Scientist: The surface this nanobody covers is a largely hydrophobic patch of strands, loops and helix on an FeS cluster biogenesis domain-containing protein from Anaerobacillus.

The target sequence is MVFEISQSAAEFYKNEFVLGNNEAVRLFVRGAEGFFIGVEKDLLEKESHIIEKNGVKFFITENDQWHFEGKTLDFDPKTESMILS

The starting nanobody, numbered sequentially along its chain, is QVKLQQSGGGLVQPGGSLRLSCAASESVYKSDVMGWYRQAPGNQRELVATITGYLMVFYADSVKGRFTISRDNAKNTVYLQMNNLEPGDTAVYYCNLRRFSSRDPAYEYWGQGTQVTVSS

Predicted structure:
């Protein structure tokens, strides 16, 4: 799987969450056509796609990976929003 | 239990701009998905844009680059800035809040609707 997270996006989520042992930032999808892209703290799943950026671990479980394939998550300071493109 | 109060909208010429607002009656969760749908006469309601309190956004292809969704968590309010409006944007716009996590069932709340008319 090819998926990238920018430094600025990782820094935002590093400040957003307090991660305990074996916890990481989960990226996930709900709804048809991916209308509901979510972020939450959760226990790290070993059989997921794991990315470490800026000292933060992110993961995407197998069922969600196809929505993120070939994309980059980046923070846009002008709109104050995360862009997945 | 959550009530969504919409404001904004109206009549504007093609190429014009409008800003829609939607305030929740109580605190919203960062994991809540807030957004906008629209429905023109004779058409099915369609998704326009969504945003979470963690700033993840989605836009329908028909509005990308022209509309910007934003969220003020302190005011429990979501906004839709609509620029370069076209007659095809004419519709009733509905604010939506969907409360879910990967583990919880979803709850859904709708605003009352706001008419946007793009006409010369």
């Amino acid at each position: 799987m090819v998926f990238e997270i920018s430094q600025s996006a990782a820094e935002f989520y590093k400040n957003e969450f307090v991660l305990g042992n074996n916890e990481a930032v989960r990226l996930f999808v709900r709804g048809a056509e991916g209308f509901f892209i979510g972020v939450e703290k959760d226990l790290l799943e070993k059989e997921s796609h794991i990315i470490e950026k800026n000292g933060v671990k992110f993961f995407i479980t197998e069922n969600d990976q196809w929505h993120f394939e070939g994309k980059t998550l980046d923070f846009d300071p002008k709109t104050e929003s995360m862009i997945l493109s | 239990q959550v009530k969504l109060q919409q404001s904004g909208g109206g009549l504007v010429q093609p190429g014009g701009s409008l800003r829609l607002s939607c305030a929740a009656s109580e605190s919203v969760y960062k994991s809540d998905v807030m957004g906008w749908y629209r429905q023109a006469p004779g058409n099915q309601r369609e998704l326009v844009a969504t945003i979470t309190g963690y700033l993840m956004v989605f836009y329908a292809d028909s509005v990308k680059g022209r509309f910007t969704i934003s969220r003020d968590n302190a005011k429990n309010t979501v906004y839709l800035q609509m620029n370069n409006l076209e007659p095809g944007d004419t519709a009733v716009y509905y604010c939506n809040l969907r409360r879910f996590s990967s583990r919880d069932p979803a709850y859904e709340y709708w605003g009352q609707g706001t008419q946007v008319t793009v006409s010369s």

Colleague: Every structure and binding outcome here is computed, not measured. Initially, the binder's CDR2 lies against target Phe12, Glu16, Phe17 and Met82, while CDR3 meets Arg30 and Phe36. Each mutant is compared with its parent, the best design so far.

Scientist: What does F100W do in CDR3?

Colleague: It ranks lower. Tryptophan rests on target Arg30 and Phe36 just as phenylalanine does, so the contacts don't explain the drop.

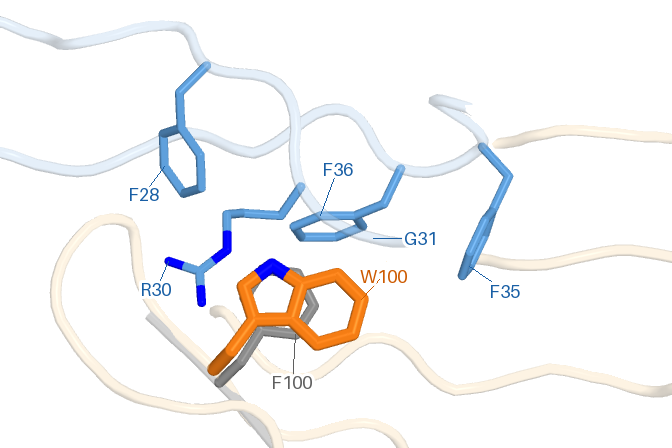
F100W near target Arg30 and Phe36, with the old side chain gray, the new one orange and target residues blue. In every panel, a dashed line is a polar contact in that particular model; the text counts only contacts that most of the models share.

Scientist: And S31I/F58Y, in CDR1 and CDR2?

Colleague: Predicted binding is reduced. Ile31 only grazes target Glu40, while Tyr58 sits more firmly on target Phe35 than phenylalanine does. A hydrophobic group beside a carboxylate may be unfavorable, but neither substitution is isolated.

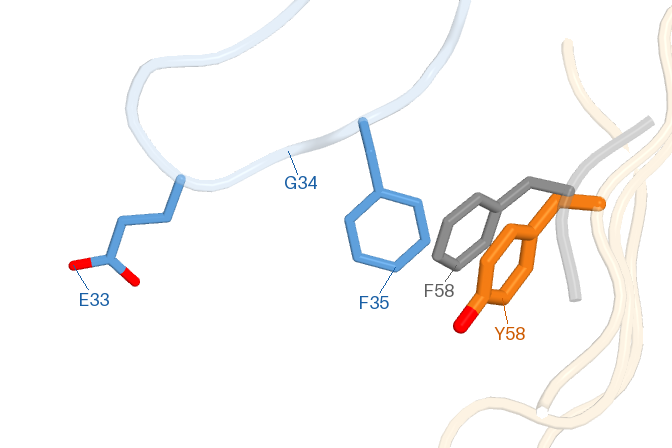
F58Y beside target Glu33, Gly34 and Phe35.

Scientist: What about Y54M/R98Y/D104E?

Colleague: That mutant ranks higher and becomes the parent. Met54 keeps the backbone hydrogen bond to target Tyr13 and adds packing against Tyr13 and Val39. Tyr98 replaces arginine against target Phe36, plausibly a good aromatic pairing, and Glu104 makes no lasting contact. Binder Leu55 also reaches target Phe75. The three substitutions share the credit.

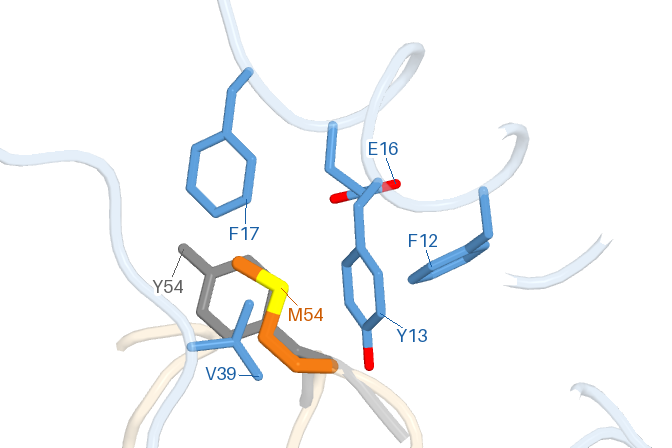
Y54M among target Tyr13, Glu16, Phe17 and Val39.

Scientist: How does G53A fare in CDR2?

Colleague: Predicted affinity is far lower. Gly53 only brushes target Phe12, yet with alanine, binder Lys30 loses its salt bridge to target Glu16, and Leu55 loses packing on Phe75 and Met82. The loop may need a backbone shape that glycine adopts more easily.

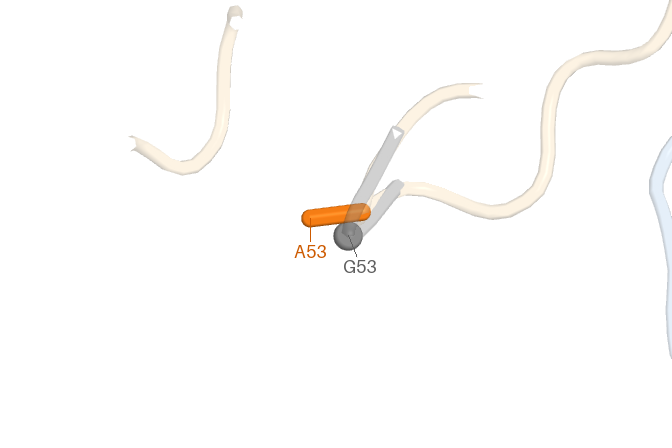
G53A, with no target residue close enough to be drawn.

Scientist: Then M54Y/F100W?

Colleague: The pair is predicted to impair binding greatly. Position 54 gives up packing on target Tyr13 and Val39. Phe100 in this parent spans target Phe28, Arg30, Phe36, Ile37 and Gly38, whereas tryptophan keeps only Phe28 and Arg30.

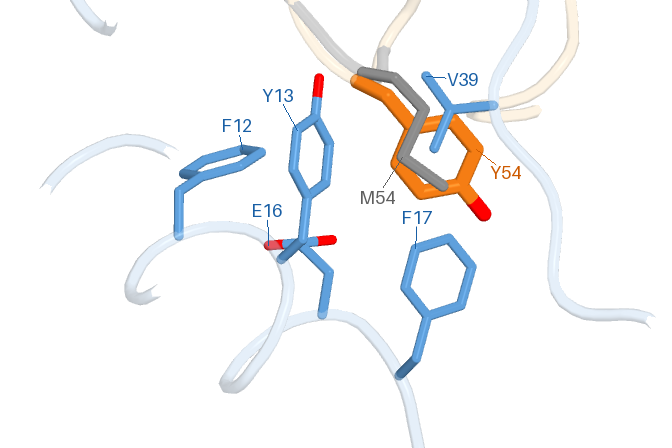
M54Y near target Tyr13, Glu16, Phe17 and Val39.

Scientist: And M54Y/F58Y?

Colleague: Predicted binding is improved, and both carry forward. Here Tyr54 retains all of methionine's contacts, and neither residue at 58 touches the target steadily, so the contacts leave the gain unexplained. Position 54 evidently accommodates either large, uncharged side chain.

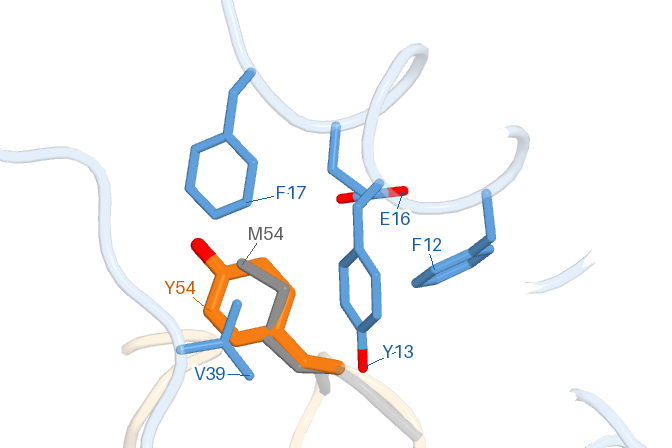
M54Y with target Phe12, Tyr13, Glu16, Phe17 and Val39.

Scientist: What happens with Y98K/S102M/R103H in CDR3?

Colleague: It ranks far lower, and the pose shifts. Lys98 keeps target Phe36 but loses Gly31. Ser102's hydrogen bonds to target Arg26, Arg30 and Glu40 vanish, as do Arg103's salt bridges to Asp42 and Glu45. Losing these polar anchors probably contributes.

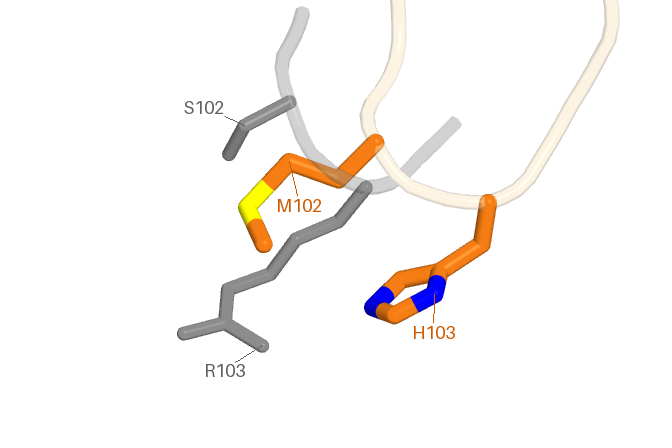
S102M/R103H, with the old binder laid onto the new pose and no target residue close enough to be drawn.

Scientist: How about Y98R/F100W?

Colleague: Predicted binding is sharply reduced. Arg98 only skims target Phe36, and Trp100 lets go of Phe28, Ile37 and Gly38. Binder Ser102 also loses packing on target Arg26 and Phe28, suggesting a less snug CDR3.

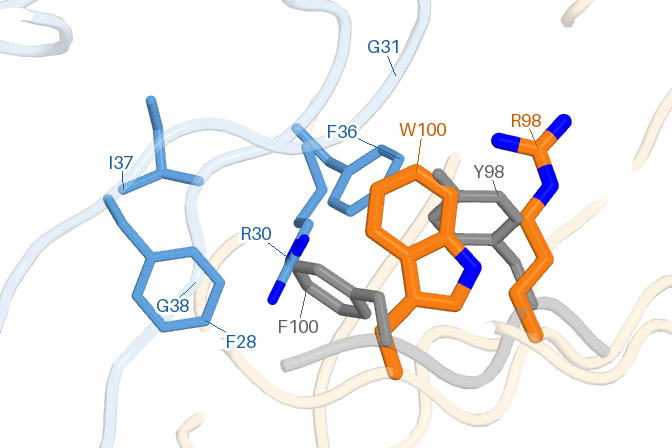
Y98R/F100W near target Phe28, Arg30, Phe36 and Ile37.

Scientist: And F100W alone on this parent?

Colleague: Predicted affinity is much lower. Tryptophan loses target Phe36, Ile37 and Gly38, and binder Ser102 loses its backbone hydrogen bond to target Arg30. In these surroundings, the larger ring seems unable to settle where phenylalanine does.

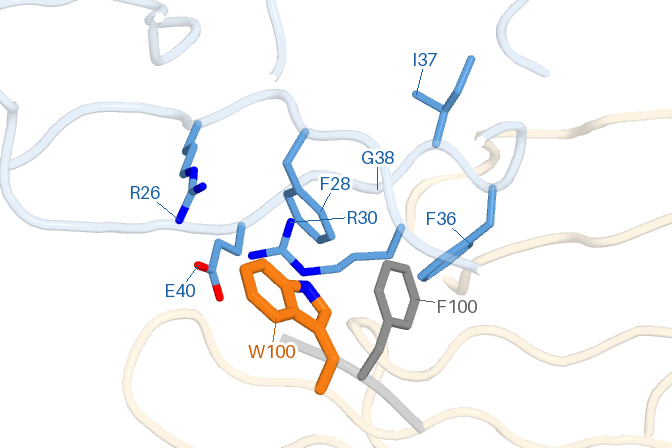
F100W among target Phe28, Arg30, Phe36, Ile37 and Gly38.

Scientist: What comes of L55T/F100L/S102A?

Colleague: The mutant ranks far lower. Thr55 adds a hydrogen bond to the backbone of target Met82 but loses Phe75 and Ser81. Leu100 no longer reaches target Ile37, and Ala102 lacks serine's hydroxyl for bonding to Arg26 and Glu40. Each side chain is smaller, and any of these losses could matter.

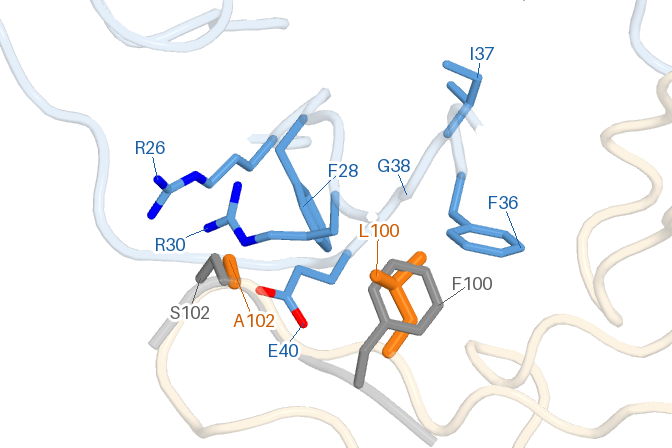
F100L/S102A near target Arg26, Phe28, Ile37 and Glu40.

Scientist: And V33I/Y54K/S102T, across all three CDRs?

Colleague: It ranks much lower, and no reliable binding pose emerges. In the parent, Val33 touches target Phe36, Tyr54 lies against Tyr13, Phe17 and Val39, and Ser102 bonds to Arg26 and Glu40. Lysine may suit that partly hydrophobic site poorly, but without a pose that is speculation.

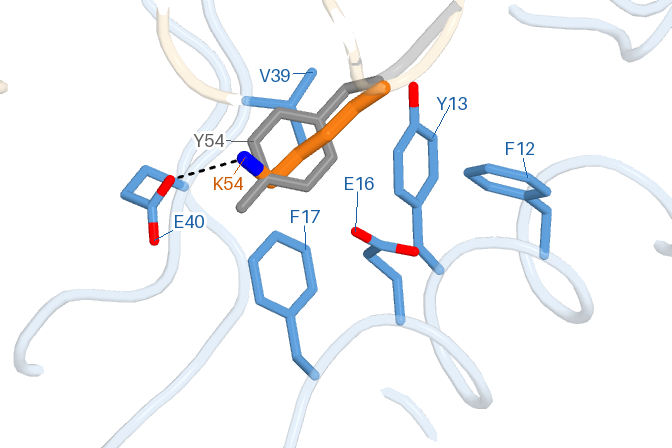
Y54K near target Tyr13, Glu16, Phe17 and Val39.

Scientist: What does Y98R do by itself?

Colleague: It is predicted to impair binding severely. Arginine keeps target Phe36 but loses Gly31, and binder Phe100 comes off target Phe28 and Ile37. In this parent, Tyr98 may help hold its neighbor in place.

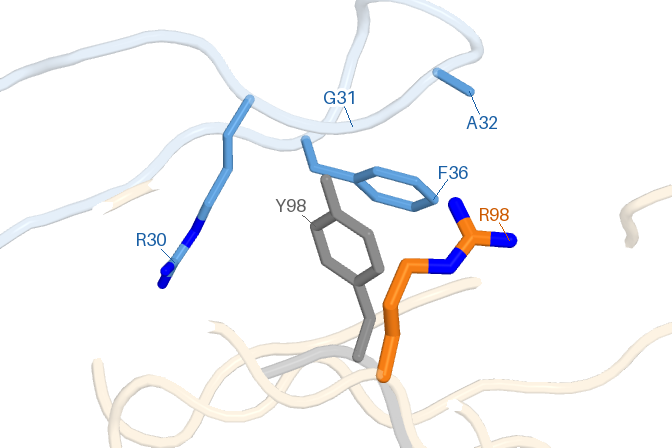
Y98R beside target Arg30, Gly31, Ala32 and Phe36.

Scientist: And S102W?

Colleague: Predicted affinity is lower. Tryptophan keeps the backbone hydrogen bonds and adds packing on target Arg30, but forfeits the side-chain bonds to Arg26 and Glu40. Extra bulk apparently cannot replace a hydroxyl among these charges.

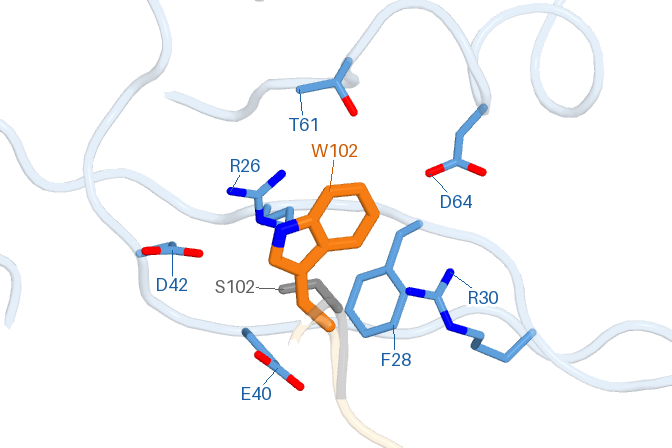
S102W among target Arg26, Phe28, Arg30 and Glu40.

Scientist: What about V33Y/Y98R/F100W?

Colleague: It ranks higher and becomes the parent. Where valine only touches target Phe36, Tyr33 hydrogen-bonds to its backbone and also packs on Ile37. Arg98 grazes Phe36, while Trp100 covers Arg30, Gly31 and Phe36, with a backbone bond to Arg30. Binder Met56 gains target Gly38 and Val39.

Since Y98R/F100W ranks far lower on the same parent, V33Y makes the difference. Tyrosine may take over the hold on Ile37 that position 100 gives up.

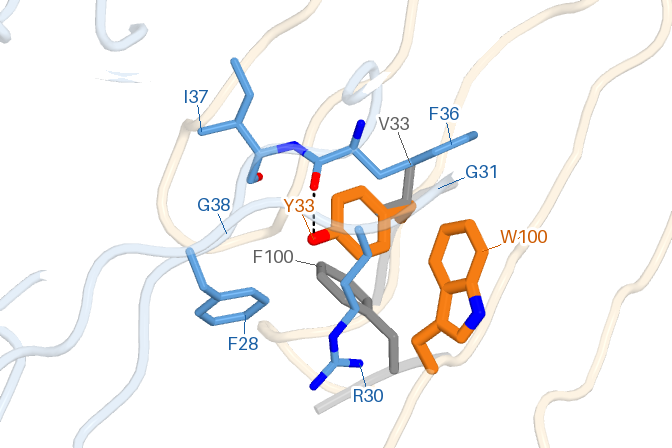
V33Y/F100W near target Arg30, Gly31, Phe36 and Ile37.

Scientist: How does P105D fare in CDR3?

Colleague: Predicted binding is improved, so it is kept. Neither residue has a steady target contact, and the new proximity of binder Arg103 to target Arg26, a like charge, doesn't explain a gain. Replacing proline might let the loop relax.

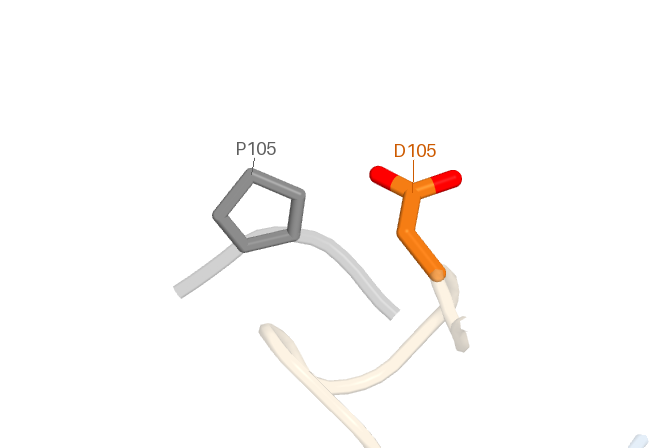
P105D, with the old binder laid onto the new pose and no target residue close enough to be drawn.

Scientist: And Y33I?

Colleague: Predicted affinity is far lower. Isoleucine still touches target Phe36, but loses packing on Ile37 and the hydrogen bonds to both residues' backbones. Binder Met56 also loses target Tyr13, Gly38 and Val39. Hydrophobicity alone seems insufficient without tyrosine's reach and hydroxyl.

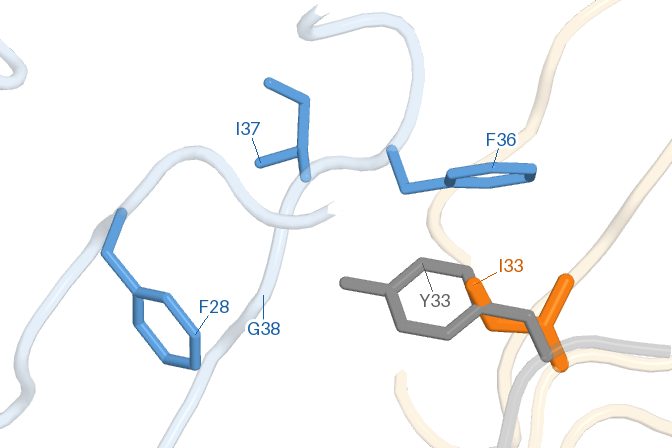
Y33I beside target Phe28, Phe36, Ile37 and Gly38.

Scientist: Which design is best overall?

Colleague: The one carrying V33Y/F58Y/F100W/D104E/P105D. It ranks far higher than the start, and its interface is predicted with confidence.

Its sequence is QVKLQQSGGGLVQPGGSLRLSCAASESVYKSDYMGWYRQAPGNQRELVATITGYLMVYYADSVKGRFTISRDNAKNTVYLQMNNLEPGDTAVYYCNLRRWSSREDAYEYWGQGTQVTVSS

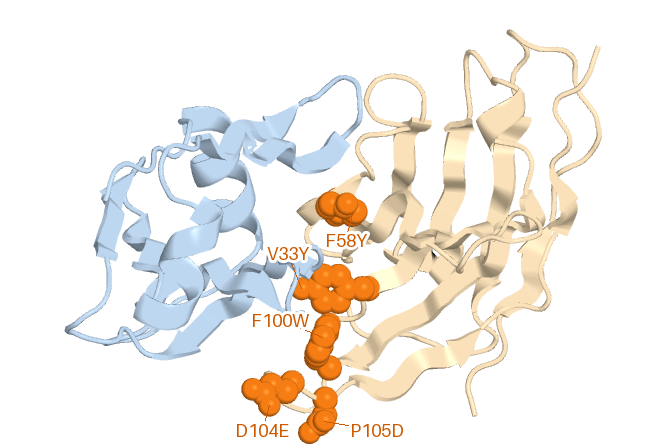
The final complex, with the target pale blue, the binder pale orange and side chains that differ from the start as orange spheres.

Scientist: So what does this target want from a binder?

Colleague: The predictions favor hydrophobic cover with well-placed hydrogen bonds. In CDR1, binder Tyr33 grips target Phe36 and Ile37, and Lys30 pairs with Glu16. In CDR2, they favor glycine at 53, tyrosine or methionine at 54 against target Phe17 and Val39, Leu55 on Phe12 with its backbone bonded to Met82, and Met56 reaching Ile37 and Leu73.

CDR3 depends on context. With Val33, the favored residues are Tyr98 and Phe100, while Arg98 and Trp100 succeed together only alongside Tyr33. Serine at 102 and aspartate at 105 are preferred over the alternatives tried. The predictions argue against enlarging Gly53, swapping Tyr33 for isoleucine, or trading CDR3's polar contacts for bulk.